# Side-chain swaps in a minibinder against a Microlunatus phosphovorus protein

The target, a putative restriction endonuclease domain-containing protein from Microlunatus phosphovorus: MMGDMAVEALVRRPATWDEYQALGEDVRAEYIDGEIVMTPFPTIGHQRASRRLANLLESVLPEGFDVVEACGWKPGKDEFGPDVMVFPLAEATSDVRFTGTPVLCIEVVSGNRGNDYVTKVAKYAMAGLVHYWILDPAGTLDVLTLDETGHYRLETEVLVDKPQDVSFGIAEVHIDLAIILR

The starting minibinder, 65 residues long: MLEVRFDDEGVRVELDFDPNKSINYVDIDDDYYVYALKLGGKYSIGLVDKEDGRVVKVVEVEAER

Structure prediction before any mutation:
Amino acid sequence: MMGDMAVEALVRRPATWDEYQALGEDVRAEYIDGEIVMTPFPTIGHQRASRRLANLLESVLPEGFDVVEACGWKPGKDEFGPDVMVFPLAEATSDVRFTGTPVLCIEVVSGNRGNDYVTKVAKYAMAGLVHYWILDPAGTLDVLTLDETGHYRLETEVLVDKPQDVSFGIAEVHIDLAIILR
Amino acid sequence: MLEVRFDDEGVRVELDFDPNKSINYVDIDDDYYVYALKLGGKYSIGLVDKEDGRVVKVVEVEAER
């Protein structure tokens, strides 16, 4: 088993964009601030929640919008891999990654990676993402909305025992976390 | 009230957390702002460079309730 320092070096390292793009399809990574950021494969629970959220969103999307999982989003120099992304089809100019502005991104948090999600909050706000949801598998969904100052505010928090309807601008969806996290 | 120090950056901030929010934004000066995100019983408190949105340092503190 590798030591902690060797594992950390495999997680994040400086690289060029071309070096990042040269990674194989089996590598789950993002490109943030001139670094390759590798993430472990998600757990079954993570994948299940992501799929259920994506399916639920697809069921309410109006014409001209789509939802995908684990797709690259490149609003500028960085490329992110949000767990779920709702986006307008009119802005989808590539099959490889989305370079427009999503309607909604969702992150399903993993263990003790809060520092990564602080980075996402800052980066997504700067990129102009209006609707950002953070699902904690422990039983909360934080619904963030970008305000007029360019920073996120907590619109609502969905709890496991309190289903509620949540808007993401183009539609509304009924969230029942007991079902999503089953 | 929590005082957080980013010693290498020479920034000191007092955070007046809203205990009912999982996210807090604090403007510091012309160069920086702070996001504090509550996940899993901890605050991750990031010092953010206003020019490029880069998080220059993160401090974690327990958010016991």

The binder lays its strands across a helical stretch of the target, including Tyr117, Val118, Val121 and Ala122, and reaches neighboring strands that carry Asp142, Leu144, His151 and Tyr152. Throughout, Asp33 and residues numbered above 100 belong to the target, and all others to the binder. Every structure and outcome here is a prediction, untested by experiment.

Trial 1. L39F+S44K enlarges two residues of the starting design: Leu39, which lies against Val109 and Tyr117, and Ser44, which meets Gly114. The pair is predicted to diminish binding and is dropped. Phe39 keeps both partners and adds Asp136, Lys44 shifts to Val118, and Tyr35 loses its hydrogen bond to His151. The extra bulk may nudge the binder enough to disturb that bond.

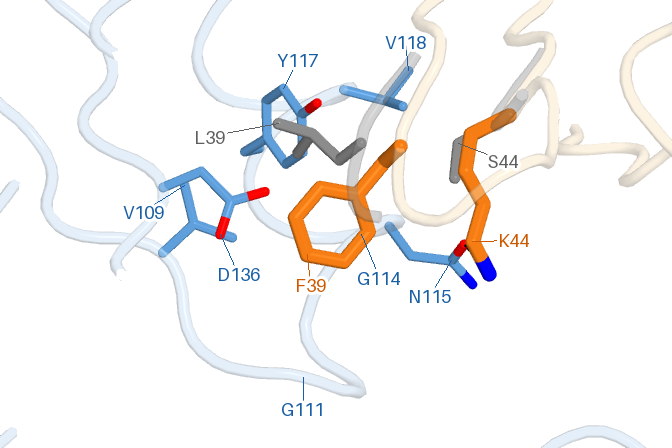
L39F+S44K near target Val109, Gly114, Tyr117, Val118 and Asp136, with old side chains gray, new ones orange and target residues blue. Only one of the repeated predictions is pictured each time, with dashes for its possible hydrogen bonds; the discussion ignores those that don't recur across predictions.

Trial 2. I23L+G46A changes Ile23, which rests on Val121, Leu144 and Leu154, and Gly46, which only grazes Val118. Predicted affinity rises, and this becomes the running best. Leu23 trades Leu154 for Tyr152 and Arg153, Ala46 sits against Val118, and Ser44 gains a hydrogen bond to the Asn115 backbone. The new methyl plausibly fills a small gap over the helix, although the leucine may contribute as well.

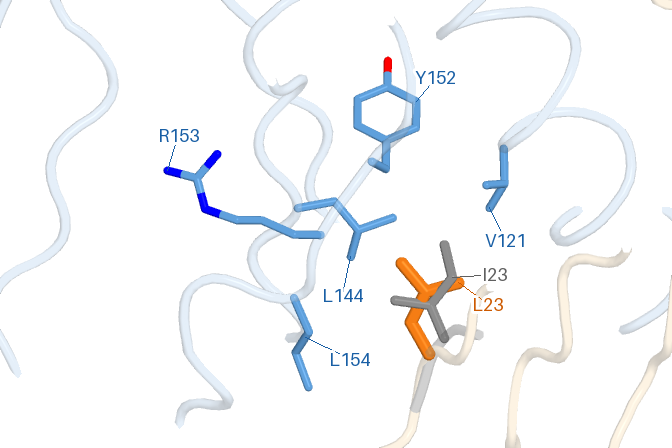
I23L among target Val121, Leu144, Tyr152, Arg153 and Leu154.

Trial 3. D8E+A46G+E51R+G53A removes that methyl from Val118 and adds one at Gly53, which skims Met126; Asp8 and Glu51 have no lasting target contact. Predicted affinity hardly moves, and the swaps are not kept. Ala53 engages Ala122, Lys123 and Met126, Arg51 brushes Met126, and Gly46 largely releases Val118. A gain at one end of the helix may cancel a loss further along it.

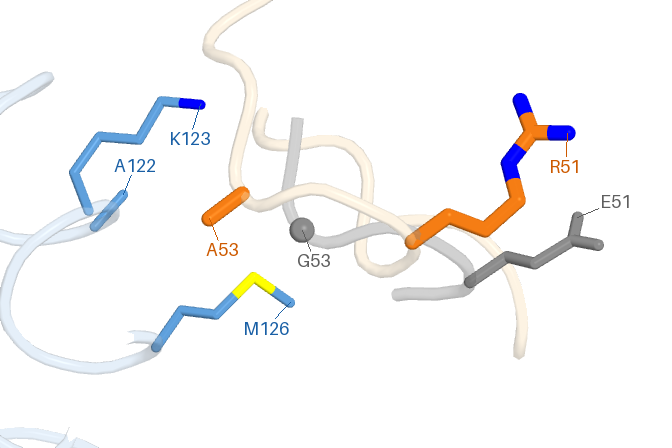
G53A+E51R beside target Ala122, Lys123 and Met126.

Trial 4. L23W+A46M puts larger side chains at Leu23, set among Val121, Leu144, Tyr152 and Arg153, and at Ala46, over Val118. The result is computed to be strongly unfavorable, so the running best stands. Trp23 retains only Arg153, and although Met46 spans Val118 and Val121, Ser22 loses its hydrogen bond to Asp142 and Leu37 leaves Tyr117. One or both replacements probably exceed the available room.

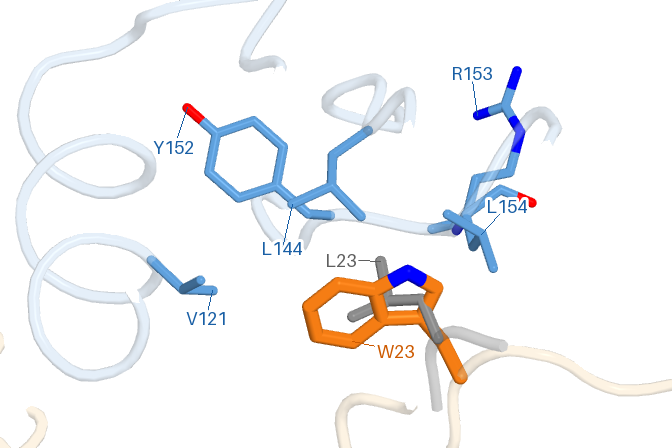
L23W near target Val121, Leu144, Tyr152 and Arg153, with the old binder laid onto the new pose.

Trial 5. F17L+K42I alters Phe17 in a loop and Lys42 in a strand, neither in steady contact with the target. The pair is predicted to boost binding and is carried forward. The new residues also stay off the target, and Leu23 gives up Arg153. These contacts do not explain the gain; an effect on the binder's own fold is possible, since isoleucine suits strands.

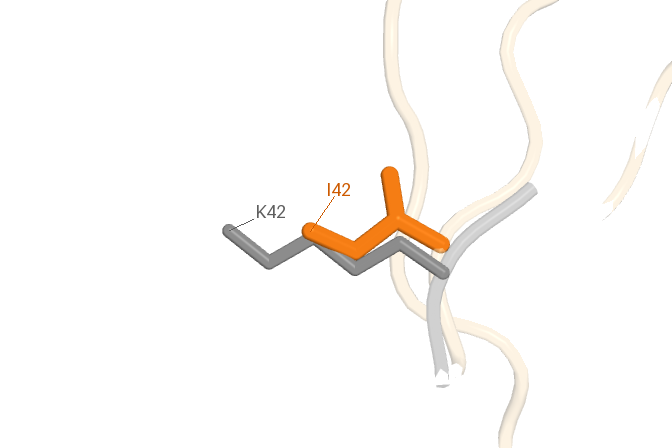
K42I, with no target residue close enough to be drawn.

Trial 6. Y25I+A46M replaces Tyr25, which both leans on His151 and hydrogen-bonds to it, and Ala46, which faces Val118. Predicted affinity falls sharply, and both swaps are discarded. Ile25 still touches His151 but cannot make the bond, while Met46 meets Val118 and Thr119. Hydrogen bonds from Ser22 to Asp142 and from Tyr35 to the Tyr152 backbone also vanish. Both Met46 variants lose the Asp142 bond, hinting that methionine wedges the sheet out of position, though neither tests it alone.

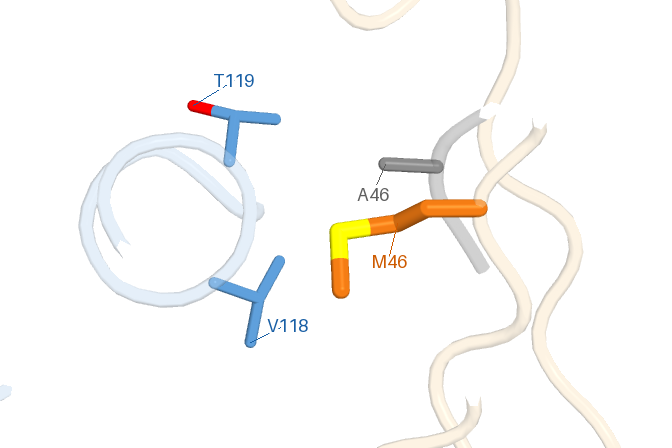
A46M over target Val118 and Thr119.

Trial 7. L23Y+L37V exchanges two leucines: Leu23, against Val121, Leu144 and Tyr152, and Leu37, against Tyr117, Val118 and Ile134. This is predicted to diminish binding greatly and is set aside. Tyr23 keeps its neighbors and bonds to the Tyr152 backbone, but Tyr35 loses its own bond there. Val37 reaches only Val118, and Leu39 slips off Tyr117. Competition between the binder's tyrosines, poorer cover of Tyr117, or both could be responsible.

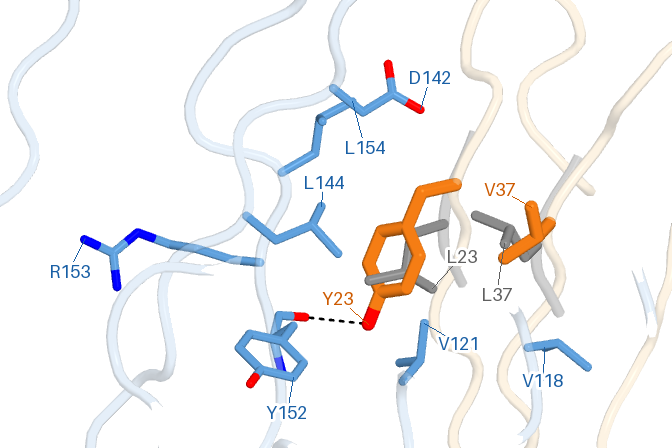
L23Y+L37V with target Val118, Val121, Leu144 and Tyr152.

Trial 8. V48I+E60M modifies Val48, at the edge of contact with Ala122, and Glu60, which lies along Asn115. The change is computed to be roughly neutral, leaving the running best in place. Ile48 settles onto Ala122 and Met60 stays with Asn115, but the backbone hydrogen bonds from Gly53 to Lys123 and from Val55 to target Asp33 disappear. These losses may offset the closer packing.

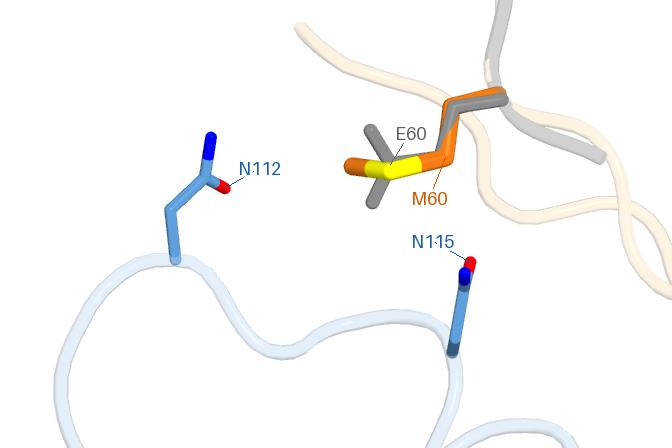
E60M next to target Asn112 and Asn115.

Trial 9. V26F+V48I+G53A+K57D changes Val48, just short of a firm contact with Ala122, and Gly53, whose backbone bonds to Lys123, along with Val26 and Lys57, which have no steady target partner. The set is computed to be favorable and joins the running best. Ile48 presses on Ala122, Ala53 fits against Ala122, Lys123 and Met126, and the Asp52 backbone now bonds to Lys123. Filling both gaps while retaining Ala46 may be what helps. Phe26 and Asp57 remain off the interface, but an indirect contribution cannot be excluded.

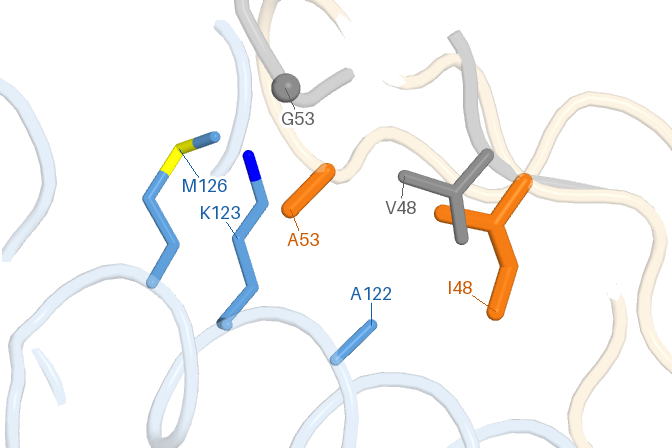
G53A+V48I facing target Ala122, Lys123 and Met126.

Trial 10. Y35F+I48R+E51A+D52L takes the hydroxyl from Tyr35, which contacts Val121, Ala122 and His151 and hydrogen-bonds to His151 and the Tyr152 backbone. It also replaces Ile48 on Ala122, Glu51 near Met126, and Asp52, which bonds to Lys123 and lies close to the like-charged target Asp33. Predicted affinity falls steeply, and the set is rejected. The variant cannot be placed reliably on the target, so its contacts are unknown. The missing hydroxyl and a long, charged arginine over Ala122 are both plausible causes.

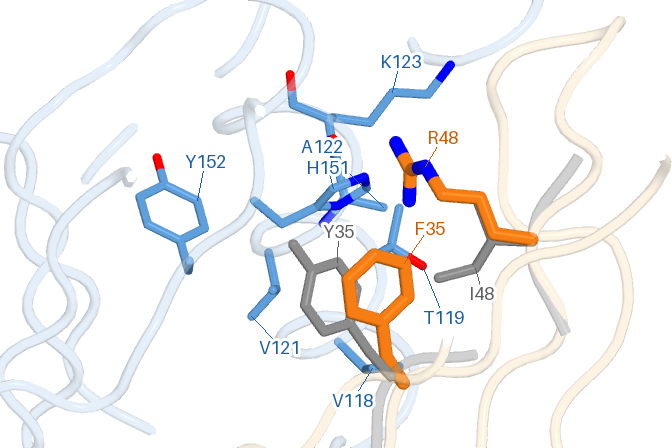
Y35F+I48R laid onto the earlier design's pose, near target Val121, Ala122, His151 and Tyr152.

Trial 11. Y25K+V34I swaps Tyr25, a hydrogen-bond partner of His151, and Val34, which makes no regular target contact. The pair is computed to be unfavorable and is not retained. Lys25 lies against His151 without bonding to it, and Ile34 stays clear of the target. With the other contacts unchanged, loss of the tyrosine's ring and bond is the likeliest reason, consistent with trial 6.

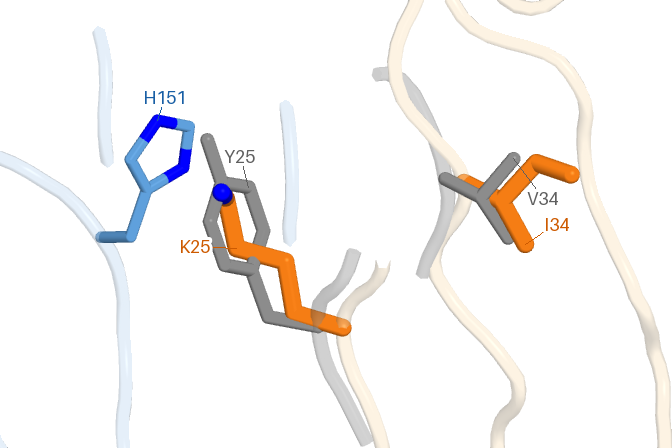
Y25K+V34I with target His151.

Trial 12. Y35Q+L39M+A46Q+A53Y spans the interface, changing Tyr35 at His151 and Tyr152, Leu39 at Val109 and Tyr117, Ala46 at Val118, and Ala53 at Ala122, Lys123 and Met126. Together the swaps are predicted to diminish binding severely, and none is kept. No dependable model of the complex emerges. Crowding at the two alanine positions or removal of the Tyr35 ring could each contribute, but the effects cannot be separated.

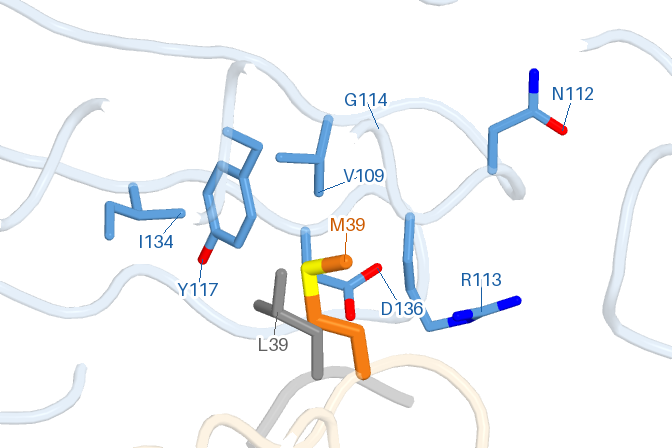
L39M near target Val109, Tyr117, Ile134 and Asp136.

Trial 13. L23T+L39V+I48L+E60H shortens Leu23, which meets Val121, Leu144 and Tyr152, and Leu39, which bridges Val109 and Tyr117. It also changes Ile48 on Ala122 and Glu60, now only brushing Asn115. There is a large fall in predicted affinity, so the running best holds. Thr23 keeps only Leu144 and Val39 only Val109, whereas Leu48 stays on Ala122 and His60 meets Gly114 and Asn115. The shorter side chains probably leave hydrophobic surface uncovered.

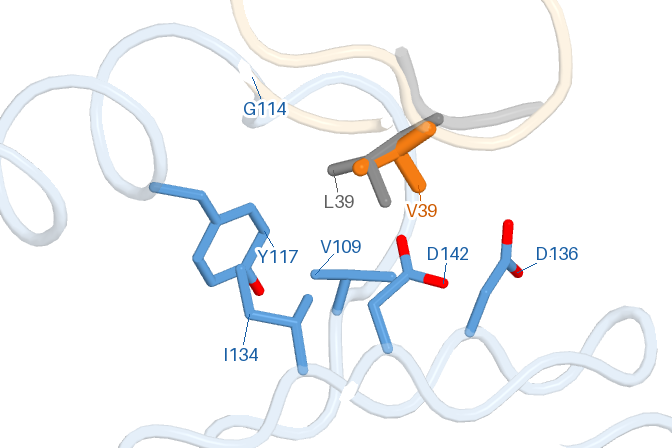
L39V beside target Val109, Tyr117 and Ile134.

Trial 14. E51R+V58I reverses the charge of Glu51, a loop residue in marginal contact with Met126, and enlarges Val58, which rests on Asn115. Predicted binding is essentially unchanged, and the swaps are left behind. Both new residues keep the same contacts, Ser44 gains a hydrogen bond to Asn115, and Asp52 no longer sits close to target Asp33. These peripheral positions appear tolerant.

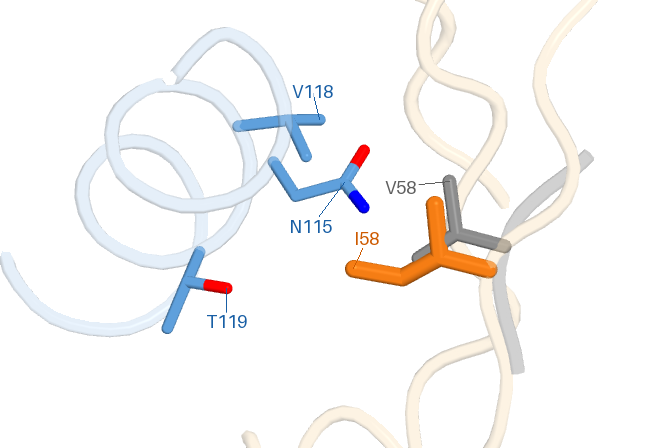
V58I near target Asn115, Val118 and Thr119.

Trial 15. Y35W+L39Q replaces Tyr35, with its bonds to His151 and the Tyr152 backbone, and Leu39, which covers Val109 and Tyr117. The pair is computed to be highly unfavorable and is dropped. The prediction settles on no trustworthy arrangement of the two proteins. Tryptophan is bulkier and lacks the hydroxyl, while glutamine brings a polar amide to a hydrophobic patch, so either might be at fault.

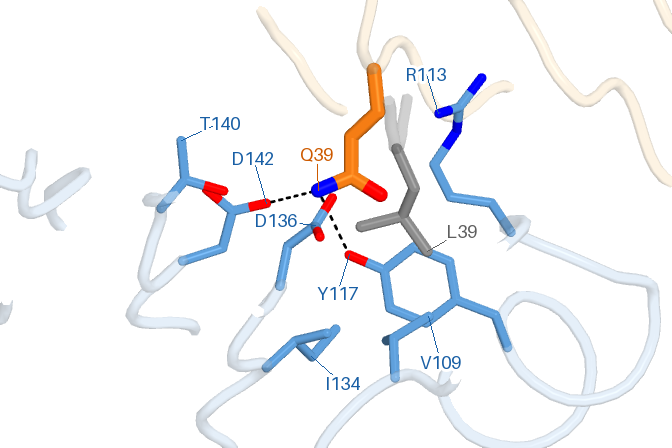
L39Q among target Val109, Tyr117, Ile134 and Asp136.

The best design overall comes from trial 9 and carries F17L+I23L+V26F+K42I+G46A+V48I+G53A+K57D. Its interface is modelled with confidence, and its predicted binding is far better than that of the starting design.

Its sequence: MLEVRFDDEGVRVELDLDPNKSLNYFDIDDDYYVYALKLGGIYSIALIDKEDARVVDVVEVEAER

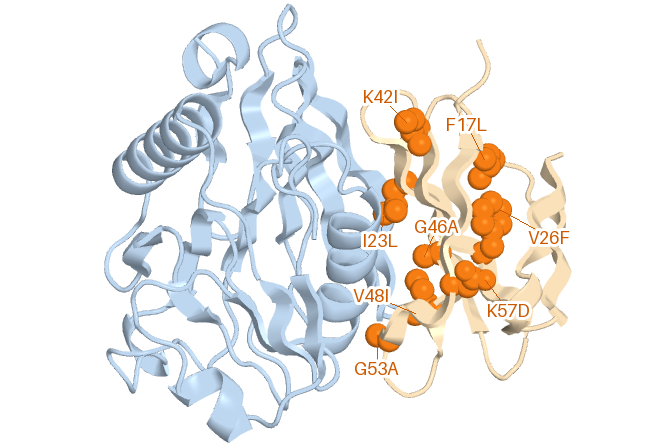
The whole final complex, with the target pale blue, the binder pale orange and side chains that differ from the start as orange spheres.

The predictions favor a binder that pairs polar anchors on the target's strands with closely fitted hydrophobic side chains. Tyr25 and Tyr35 hydrogen-bond to His151, Tyr35 also bonds to the Tyr152 backbone, and Ser22 reaches Asp142. Leucine suits position 23 against Val121, Leu144 and Tyr152, and positions 37 and 39 around Tyr117. Along the helix, the preferred combination is alanine at 46 over Val118, isoleucine at 48 over Ala122, and alanine at 53 beside Lys123 and Met126. Positions 51, 58 and 60 seem to allow more freedom.

Because every trial combines swaps, the cautions for single positions are inferences. The predictions argue against replacing Tyr25 or Tyr35, putting aromatic rings at 23 or 39, shortening these three leucines or making them polar, placing large residues at 46 or 53, and introducing a charge at 48.